# Mutating a nanobody against the chaperone NapD

NapD is a small bacterial chaperone involved in the maturation of periplasmic nitrate reductase. The site lay mostly on its strands, where nonpolar and aromatic residues such as Val7, Ile39, Ala69 and Tyr70 mixed with polar ones such as His31, Gln32 and Arg37.

NapD sequence: MNMYSLVVRALPDKMALVRQQLLTVPGLELHQEHEGRLIVTVEDVPGYRTSEALTAIQSFDGIISTTLAYEYCDDEQ

Starting nanobody: QVQLQESGGGLVQPGGSLRLSCAASGTGSLSYLVGWYRQAPGKERELVASILKDGKAKYAESVEGRFTISRDNVKNTLYLQMNSLKPEDTAMYYCRDFLTESWGQGTQVTVSS

In silico complex, binder last:
Amino acid sequence: MNMYSLVVRALPDKMALVRQQLLTVPGLELHQEHEGRLIVTVEDVPGYRTSEALTAIQSFDGIISTTLAYEYCDDEQ
Amino acid sequence: QVQLQESGGGLVQPGGSLRLSCAASGTGSLSYLVGWYRQAPGKERELVASILKDGKAKYAESVEGRFTISRDNVKNTLYLQMNSLKPEDTAMYYCRDFLTESWGQGTQVTVSS
């Protein structure tokens, strides 16, 4: 089972929208927020890989950046 | 804002061990996600290990099996136990709080005979 940690940075006026969108992602947990940044984890669930979760997050409205806290450069993204 | 201060670096022979500490102070505590980076001369800063508040940890391939990251949430302190040190581990080591985006000042680790 793969798990990745992310820092998501969001536009201040879109924090509620970003939160709502993140919580739709299978295997995602929201752990902490601070001044427009969110700590989330994503892990594999049956039928939905972490690579799919990362791709979905990149499409969300209101996100400035996502940073993997630990990553191999050779992951399929 | 959290302030981070590293300690425990030094000069050690190949095969030796060191334990780094990062104390958090100020008005906050270590966030849910913290870690260690290192920067060797002429290279970019690289992530060495990270750890969640629940204790789940990830490591760079180059250090897996030799380094152990840990945290004490009561003492608000992050650790890196470094075993079987190699010359290529020589670098400035930095503590990072990923939520607040804080860095420590760094502690030098030098592995040479």
């Amino acid at each position: 089972m793969n798990m990745y940690s992310l820092v998501v940075r969001a536009l201040p006026d879109k924090m509620a929208l970003v939160r709502q969108q993140l919580l739709t992602v299978p295997g995602l947990e929201l752990h902490q927020e601070h001044e427009g940044r969110l700590i989330v984890t994503v892990e594999d669930v049956p039928g939905y890989r972490t690579s799919e979760a990362l791709t979905a997050i990149q499409s969300f409205d209101g996100i400035i950046s996502t940073t993997l806290a630990y990553e191999y450069c050779d992951d399929e993204q | 804002q959290v302030q981070l201060q590293e300690s425990g670096g030094g000069l050690v022979q190949p095969g030796g061990s060191l334990r780094l500490s990062c104390a958090a102070s100020g008005t906050g505590s270590l966030s849910y996600l913290v870690g260690w980076y290192r920067q060797a001369p002429g290279k970019e800063r690289e992530l060495v290990a990270s750890i969640l508040k629940d204790g789940k940890a990830k490591y760079a391939e180059s250090v897996e099996g030799r380094f152990t990251i840990s945290r004490d949430n009561v003492k608000n302190t992050l650790y890196l136990q470094m075993n079987s040190l190699k010359p290529e581990d020589t670098a400035m080591y930095y503590c990072r709080d990923f939520l607040t985006e804080s860095w420590g000042q760094g502690t030098q680790v030098t592995v040479s005979s």

All structures and effects reported here were computed by a prediction model, and none was measured. Residues are numbered sequentially along each chain, without an antibody numbering scheme. Mutated residues always belong to the nanobody, and their contact partners to NapD.

## K58F + L99Y

Lys58 in CDR2 rested against Tyr70. Leu99 in CDR3 lay among Gln32, Glu33, His34, Arg37, Leu38 and Ile39, with a backbone hydrogen bond to Arg37. Predicted affinity fell sharply from the start, and no reliable binding mode emerged. Tyrosine may have been too bulky for leucine's niche, although Phe58 could also have been responsible.

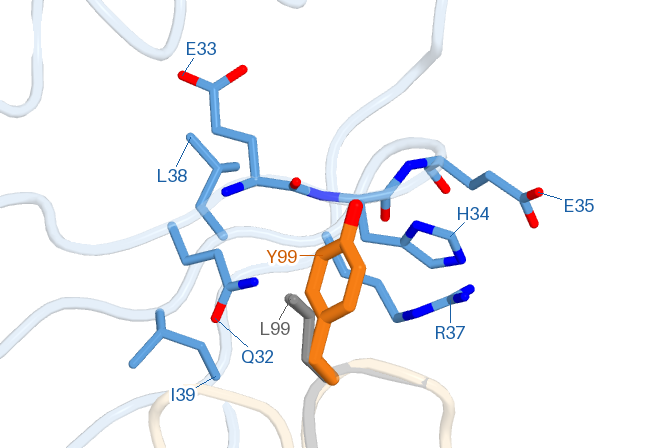
L99Y overlaid on the earlier pose near NapD Gln32, His34, Arg37 and Ile39, with the old side chain gray, the new one orange and target residues blue. Dashes in these pictures mark polar contacts in a single prediction; the text follows the consensus of the predictions, so the two can differ.

## Y32F + L33I + K56G

In CDR1, Tyr32 hydrogen-bonded to His31 and also touched Gln32 and Ile39, while Leu33 contacted Ser5, Ile39 and Ala69. Lys56 in CDR2 lay against Met3. The design ranked worse, and its placement was uncertain. Losing the hydroxyl, reshaping residue 33 or removing the lysine side chain could each have mattered.

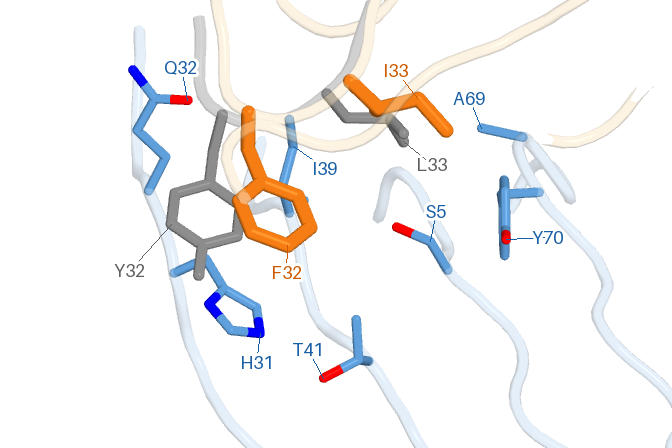
Y32F and L33I near NapD Ser5, His31, Ile39 and Ala69.

## L52S + L99T

Two leucines became small and polar: Leu52 in CDR2, which touched Thr41, and Leu99, beside Arg37 and Ile39. The predicted effect was strongly negative, with no dependable pose. Reduced nonpolar contact was a plausible cause.

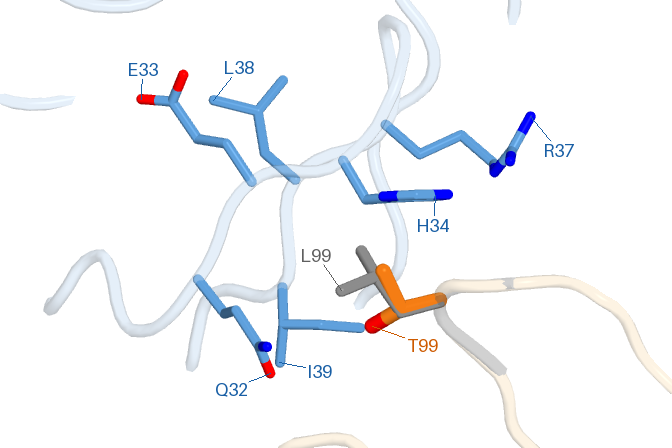
L99T overlaid on the earlier pose near NapD His34, Arg37 and Ile39.

## K56N + E101M

Lys56 contacted Met3, and Glu101 in CDR3 formed a salt bridge with Arg37. The pair was expected to reduce affinity greatly. The complex could not be modelled with confidence, possibly because methionine offered no charge to pair with the arginine.

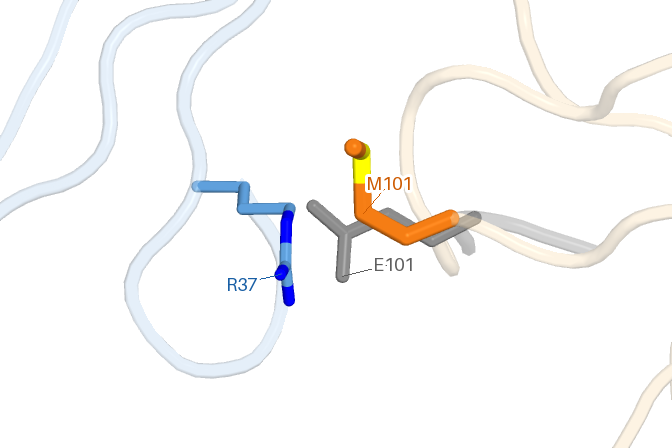
E101M beside NapD Arg37.

## S31H + K58F

Ser31 in CDR1 only grazed Gln32, and Lys58 leaned on Tyr70. This design ranked far worse and had no well-defined pose. Phe58 had now appeared in two unfavorable pairs, suggesting that an aromatic ring did not suit this position.

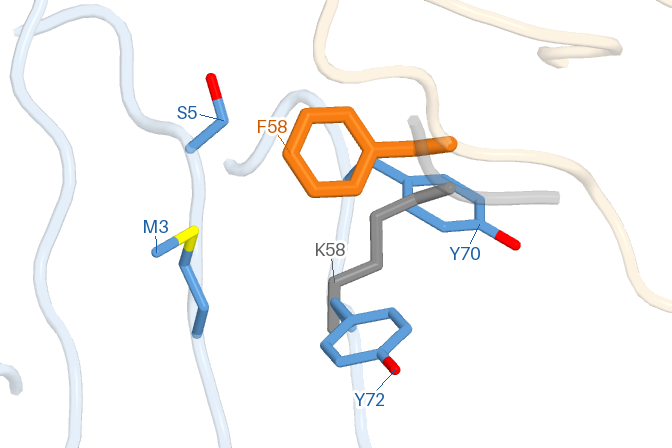
K58F near NapD Met3, Ser5 and Tyr70.

## K56R + K58Q

The CDR2 lysines, resting on Met3 and Tyr70 respectively, became arginine and glutamine. Predicted affinity rose, and both mutations were carried forward in the best design so far. Arg56 kept the Met3 contact and added salt bridges with Glu29 and Glu43. Gln58 stayed against Tyr70 and hydrogen-bonded to the Met3 backbone. These polar contacts probably outweighed the accompanying loss of the bond between Tyr32 and His31.

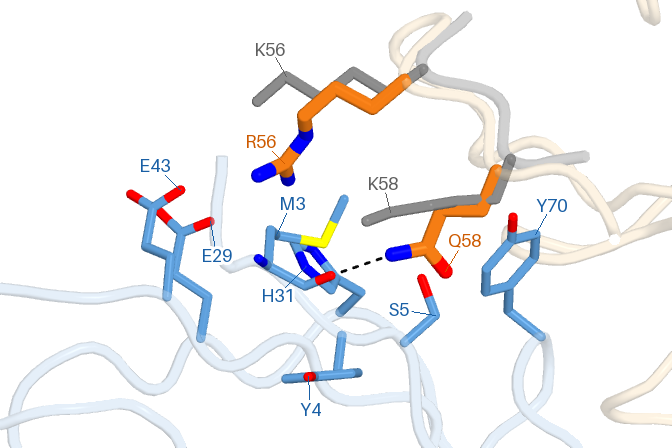
K56R and K58Q near NapD Met3, Glu29, Glu43 and Tyr70.

## Y32N + S50G + L99A

Tyr32 covered His31, Gln32 and Ile39, Ser50 in CDR2 brushed Ala69 and Tyr70, and Leu99 occupied its niche by Arg37. Shrinking all three lowered predicted affinity steeply, and the model found no convincing pose. Too little side chain may have remained to fill the interface.

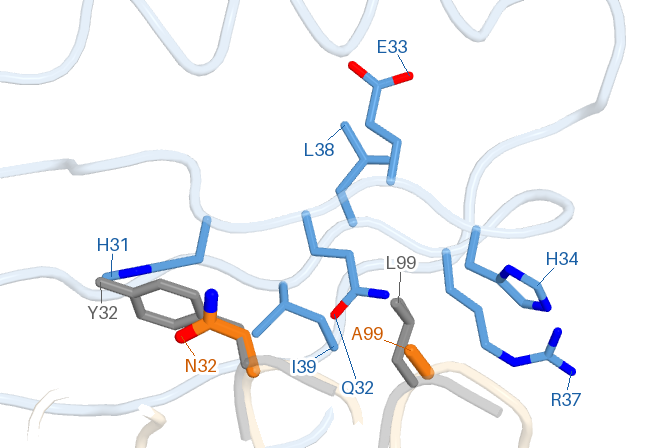
Y32N and L99A near NapD His31, Gln32, Arg37 and Ile39.

## Y32F + T100Q

Tyr32 lay over His31, Gln32 and Ile39, while Thr100 in CDR3 made only glancing contact with His34 and Arg37. The design ranked worse than the best design so far. Phe32 preserved the tyrosine's contacts, but Gln100 found no stable partner. Leu99 lost its backbone bond to Arg37 and Glu101 lost a salt bridge with Arg9, pointing to a disturbed CDR3.

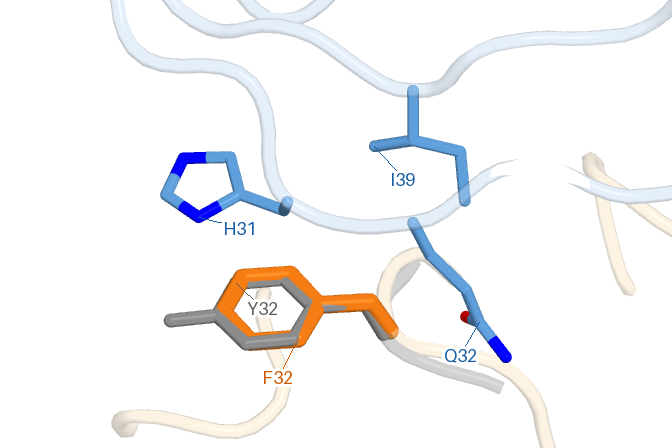
Y32F beside NapD His31, Gln32 and Ile39.

## Y32L + R56F + Q58K

These mutations replaced the Tyr32 ring over His31, the Arg56 side chain paired with Glu29 and Glu43, and the Gln58 amide bonded to Met3. The predicted effect was strongly negative, and the pose was unreliable. Giving up the recently gained polar contacts may have contributed, along with losing the ring.

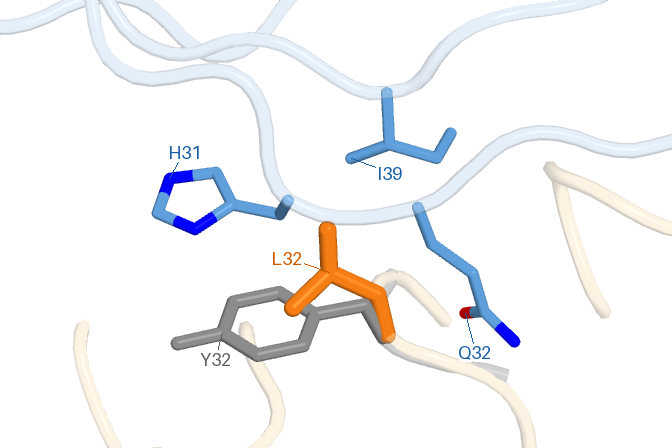
Y32L overlaid on the earlier pose near NapD His31, Gln32 and Ile39.

## Y32N + F98Y + T100I

Tyr32 spanned His31, Gln32 and Ile39, Phe98 in CDR3 sat on Val7 and Ala69, and Thr100 skimmed His34 and Arg37. Predicted affinity fell substantially. Asn32 reached only Gln32, Tyr98 retained the phenylalanine's contacts, and Ile100 had no lasting partner. Lost coverage of His31 and Ile39 was a likely factor, though Leu99 also lost contact with Glu33, and Glu101 with Arg9.

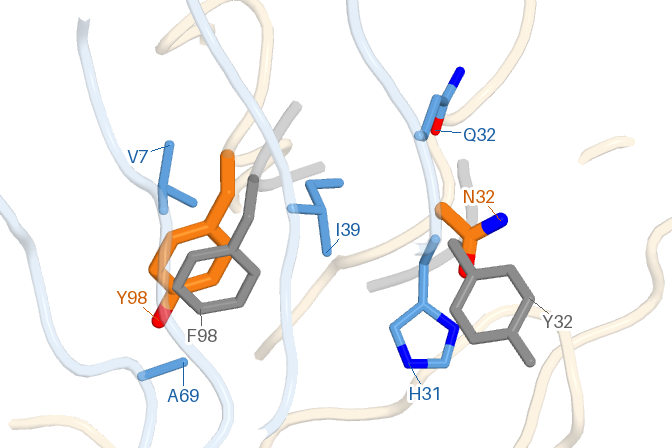
Y32N and F98Y near NapD Val7, His31, Ile39 and Ala69.

## R56N + L99N

Asparagine replaced both Arg56, which bridged to Glu29 and Glu43, and Leu99, which nestled against Arg37 and Ile39. The design ranked far worse, without a trustworthy pose. A short, neutral amide probably supplied neither the reach of arginine nor the nonpolar surface of leucine.

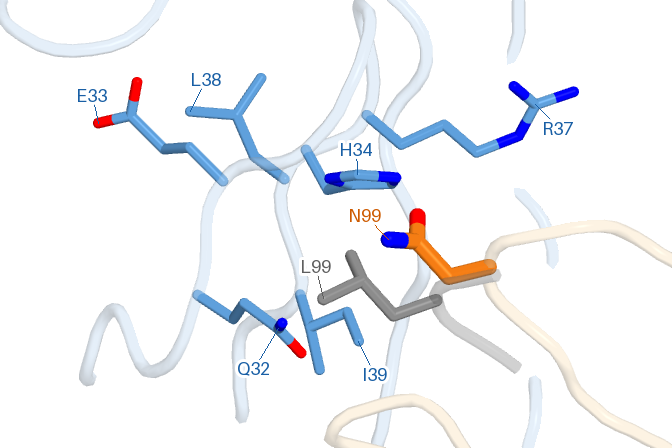
L99N near NapD Gln32, His34, Arg37 and Ile39.

## Y59R + T100R

Tyr59 in CDR2 made a backbone hydrogen bond to Tyr70, and Thr100 lightly touched His34 and Arg37. The two arginines were expected to reduce affinity. Arg59 kept the backbone bond, while Arg100 only brushed His34. Framework Leu47 left Tyr70, and Leu99 lost its bond to Arg37. Positive charge near Arg37 may have been unfavorable.

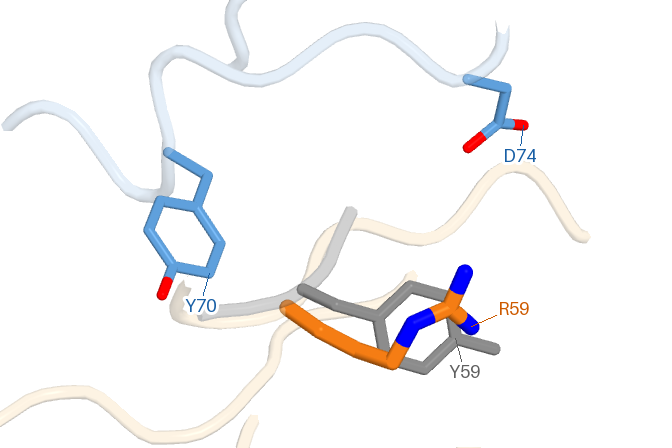
Y59R near NapD Tyr70 and Asp74.

## Q58M + E101V

Gln58 bonded to the Met3 backbone and touched Tyr70, while Glu101 formed salt bridges with Arg9 and Arg37. Predicted affinity dropped sharply, and the binding mode became uncertain. Neither nonpolar replacement could make those polar bonds, which likely explained the drop.

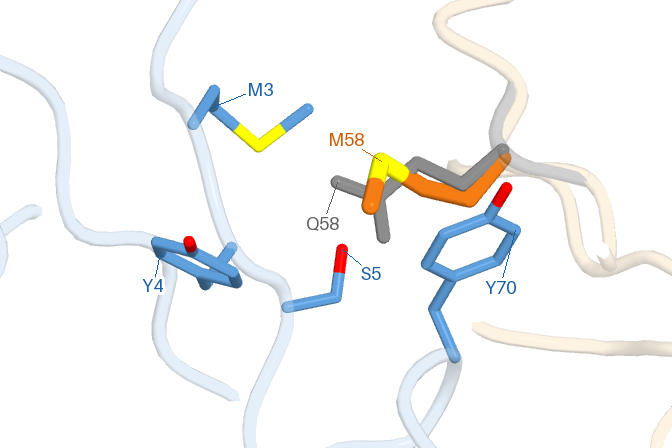
Q58M overlaid on the earlier pose near NapD Met3 and Tyr70.

## L33A + T100Q + E101D

Leu33 contacted Ser5, Ile39 and Ala69, Thr100 grazed His34 and Arg37, and Glu101 paired with Arg9 and Arg37. The predicted effect was strongly positive, and all three mutations joined the best design so far.

The pose shifted. Ala33 made only slight contact with Ile39 and Ala69, Gln100 settled against His34, and Asp101 kept the Arg37 salt bridge alone. Tyr32 regained its bond to His31 and traded side-chain contact with Gln32 for Thr41. Leu52 reached Tyr70, while Leu47 left Ala69 and Tyr70. The smaller residues may have let the nanobody seat differently. No one mutation could be credited, and T100Q had earlier ranked worse alongside Y32F.

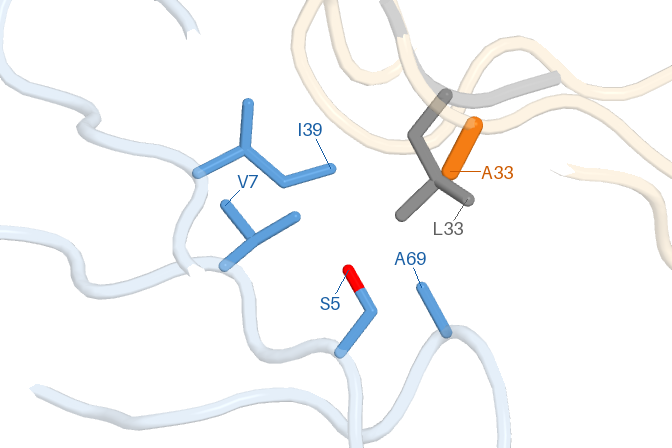
L33A near NapD Ser5, Val7, Ile39 and Ala69.

## F98W + L99N + Q100R

In the shifted pose, Phe98 touched Ala69, Leu99 still filled its niche by Arg37, and Gln100 lay on His34. The design ranked far worse and could not be placed reliably. Asn99 and Arg100 had both appeared in unfavorable designs, so the role of the larger Trp98 was unclear.

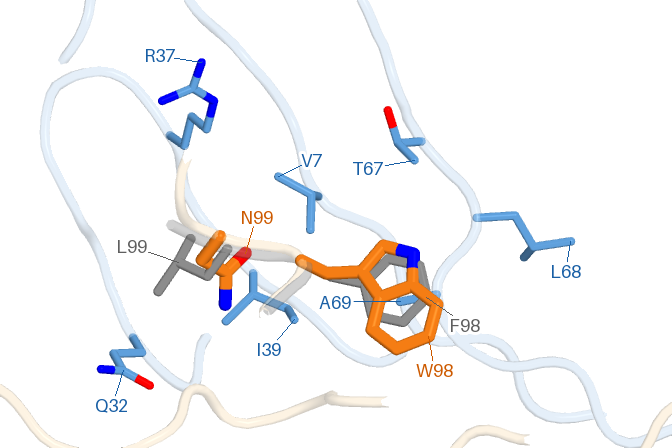
F98W and L99N overlaid on the earlier pose near NapD Val7, Arg37, Ile39 and Ala69.

## R56Y + F98H

Arg56 now rested on Met3 and Tyr70, without its earlier salt bridges, and Phe98 on Ala69. The mutations were expected to reduce affinity greatly, and no clear pose resulted. Histidine may have been too polar for this patch, or tyrosine too rigid to substitute for arginine.

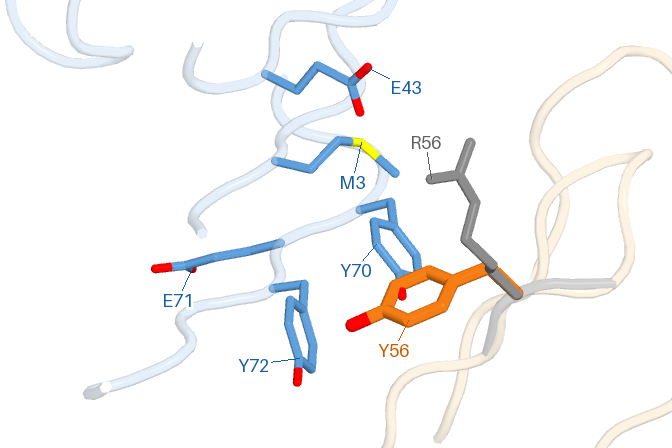
R56Y overlaid on the earlier pose near NapD Met3, Glu43 and Tyr70.

## Y32F + L99M

Tyr32 hydrogen-bonded to His31 and touched Ile39 and Thr41, while Leu99 lay between the Gln32–His34 and Arg37–Ile39 stretches. Predicted affinity fell steeply. Phe32 kept the ring contacts but lacked the His31 bond, and Met99 exchanged Leu38 for Val7. Gln100 left His34, although Gln58 gained a bond to the Glu71 backbone. The missing hydroxyl and altered CDR3 fit may both have counted, but these modest changes did not fully explain so large a fall.

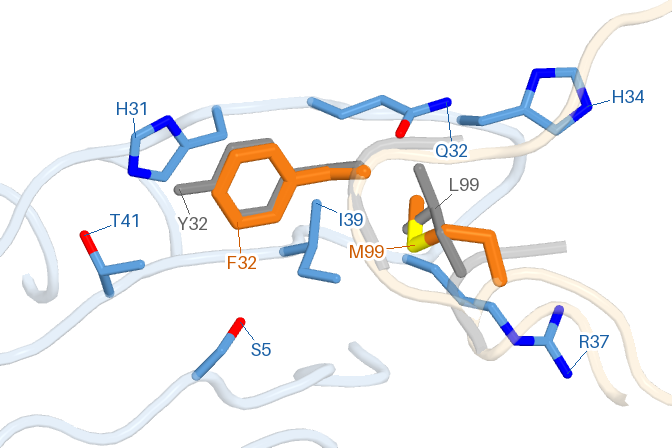
Y32F and L99M near NapD His31, His34, Arg37 and Ile39.

## The final design

The best design overall carried L33A + K56R + K58Q + T100Q + E101D. It ranked far better than the start, and its interface was predicted with confidence.

Final nanobody: QVQLQESGGGLVQPGGSLRLSCAASGTGSLSYAVGWYRQAPGKERELVASILKDGRAQYAESVEGRFTISRDNVKNTLYLQMNSLKPEDTAMYYCRDFLQDSWGQGTQVTVSS

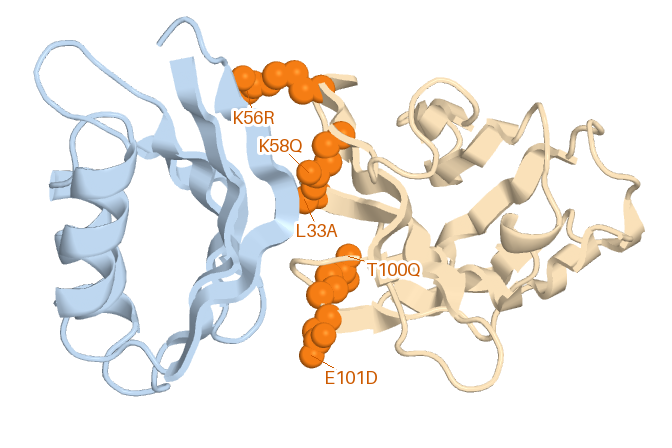
The final complex, with NapD pale blue, the nanobody pale orange and side chains that differ from the start as orange spheres.

## What the predictions favored against NapD

Because mutations were always combined, preferences at single positions remained inferences. The predictions favored leucine at nanobody position 99, in the niche around NapD His34, Arg37 and Ile39, and tyrosine at 32, over His31 and Ile39. Every design that replaced either ranked worse, even with similar side chains. They also favored an acidic residue at 101 facing Arg37, and phenylalanine at 98 against Ala69.

In CDR2, the preferred arrangement placed Arg56 against NapD Met3 and Tyr70, Gln58 and Leu52 against Tyr70, and Ser50 in a hydrogen bond with the Ala69 backbone. A small alanine at 33 was favored in combination with Gln100 and Asp101.

The predictions argued against short or aromatic residues at 56, nonpolar residues at 58 or 101, and arginine at 100.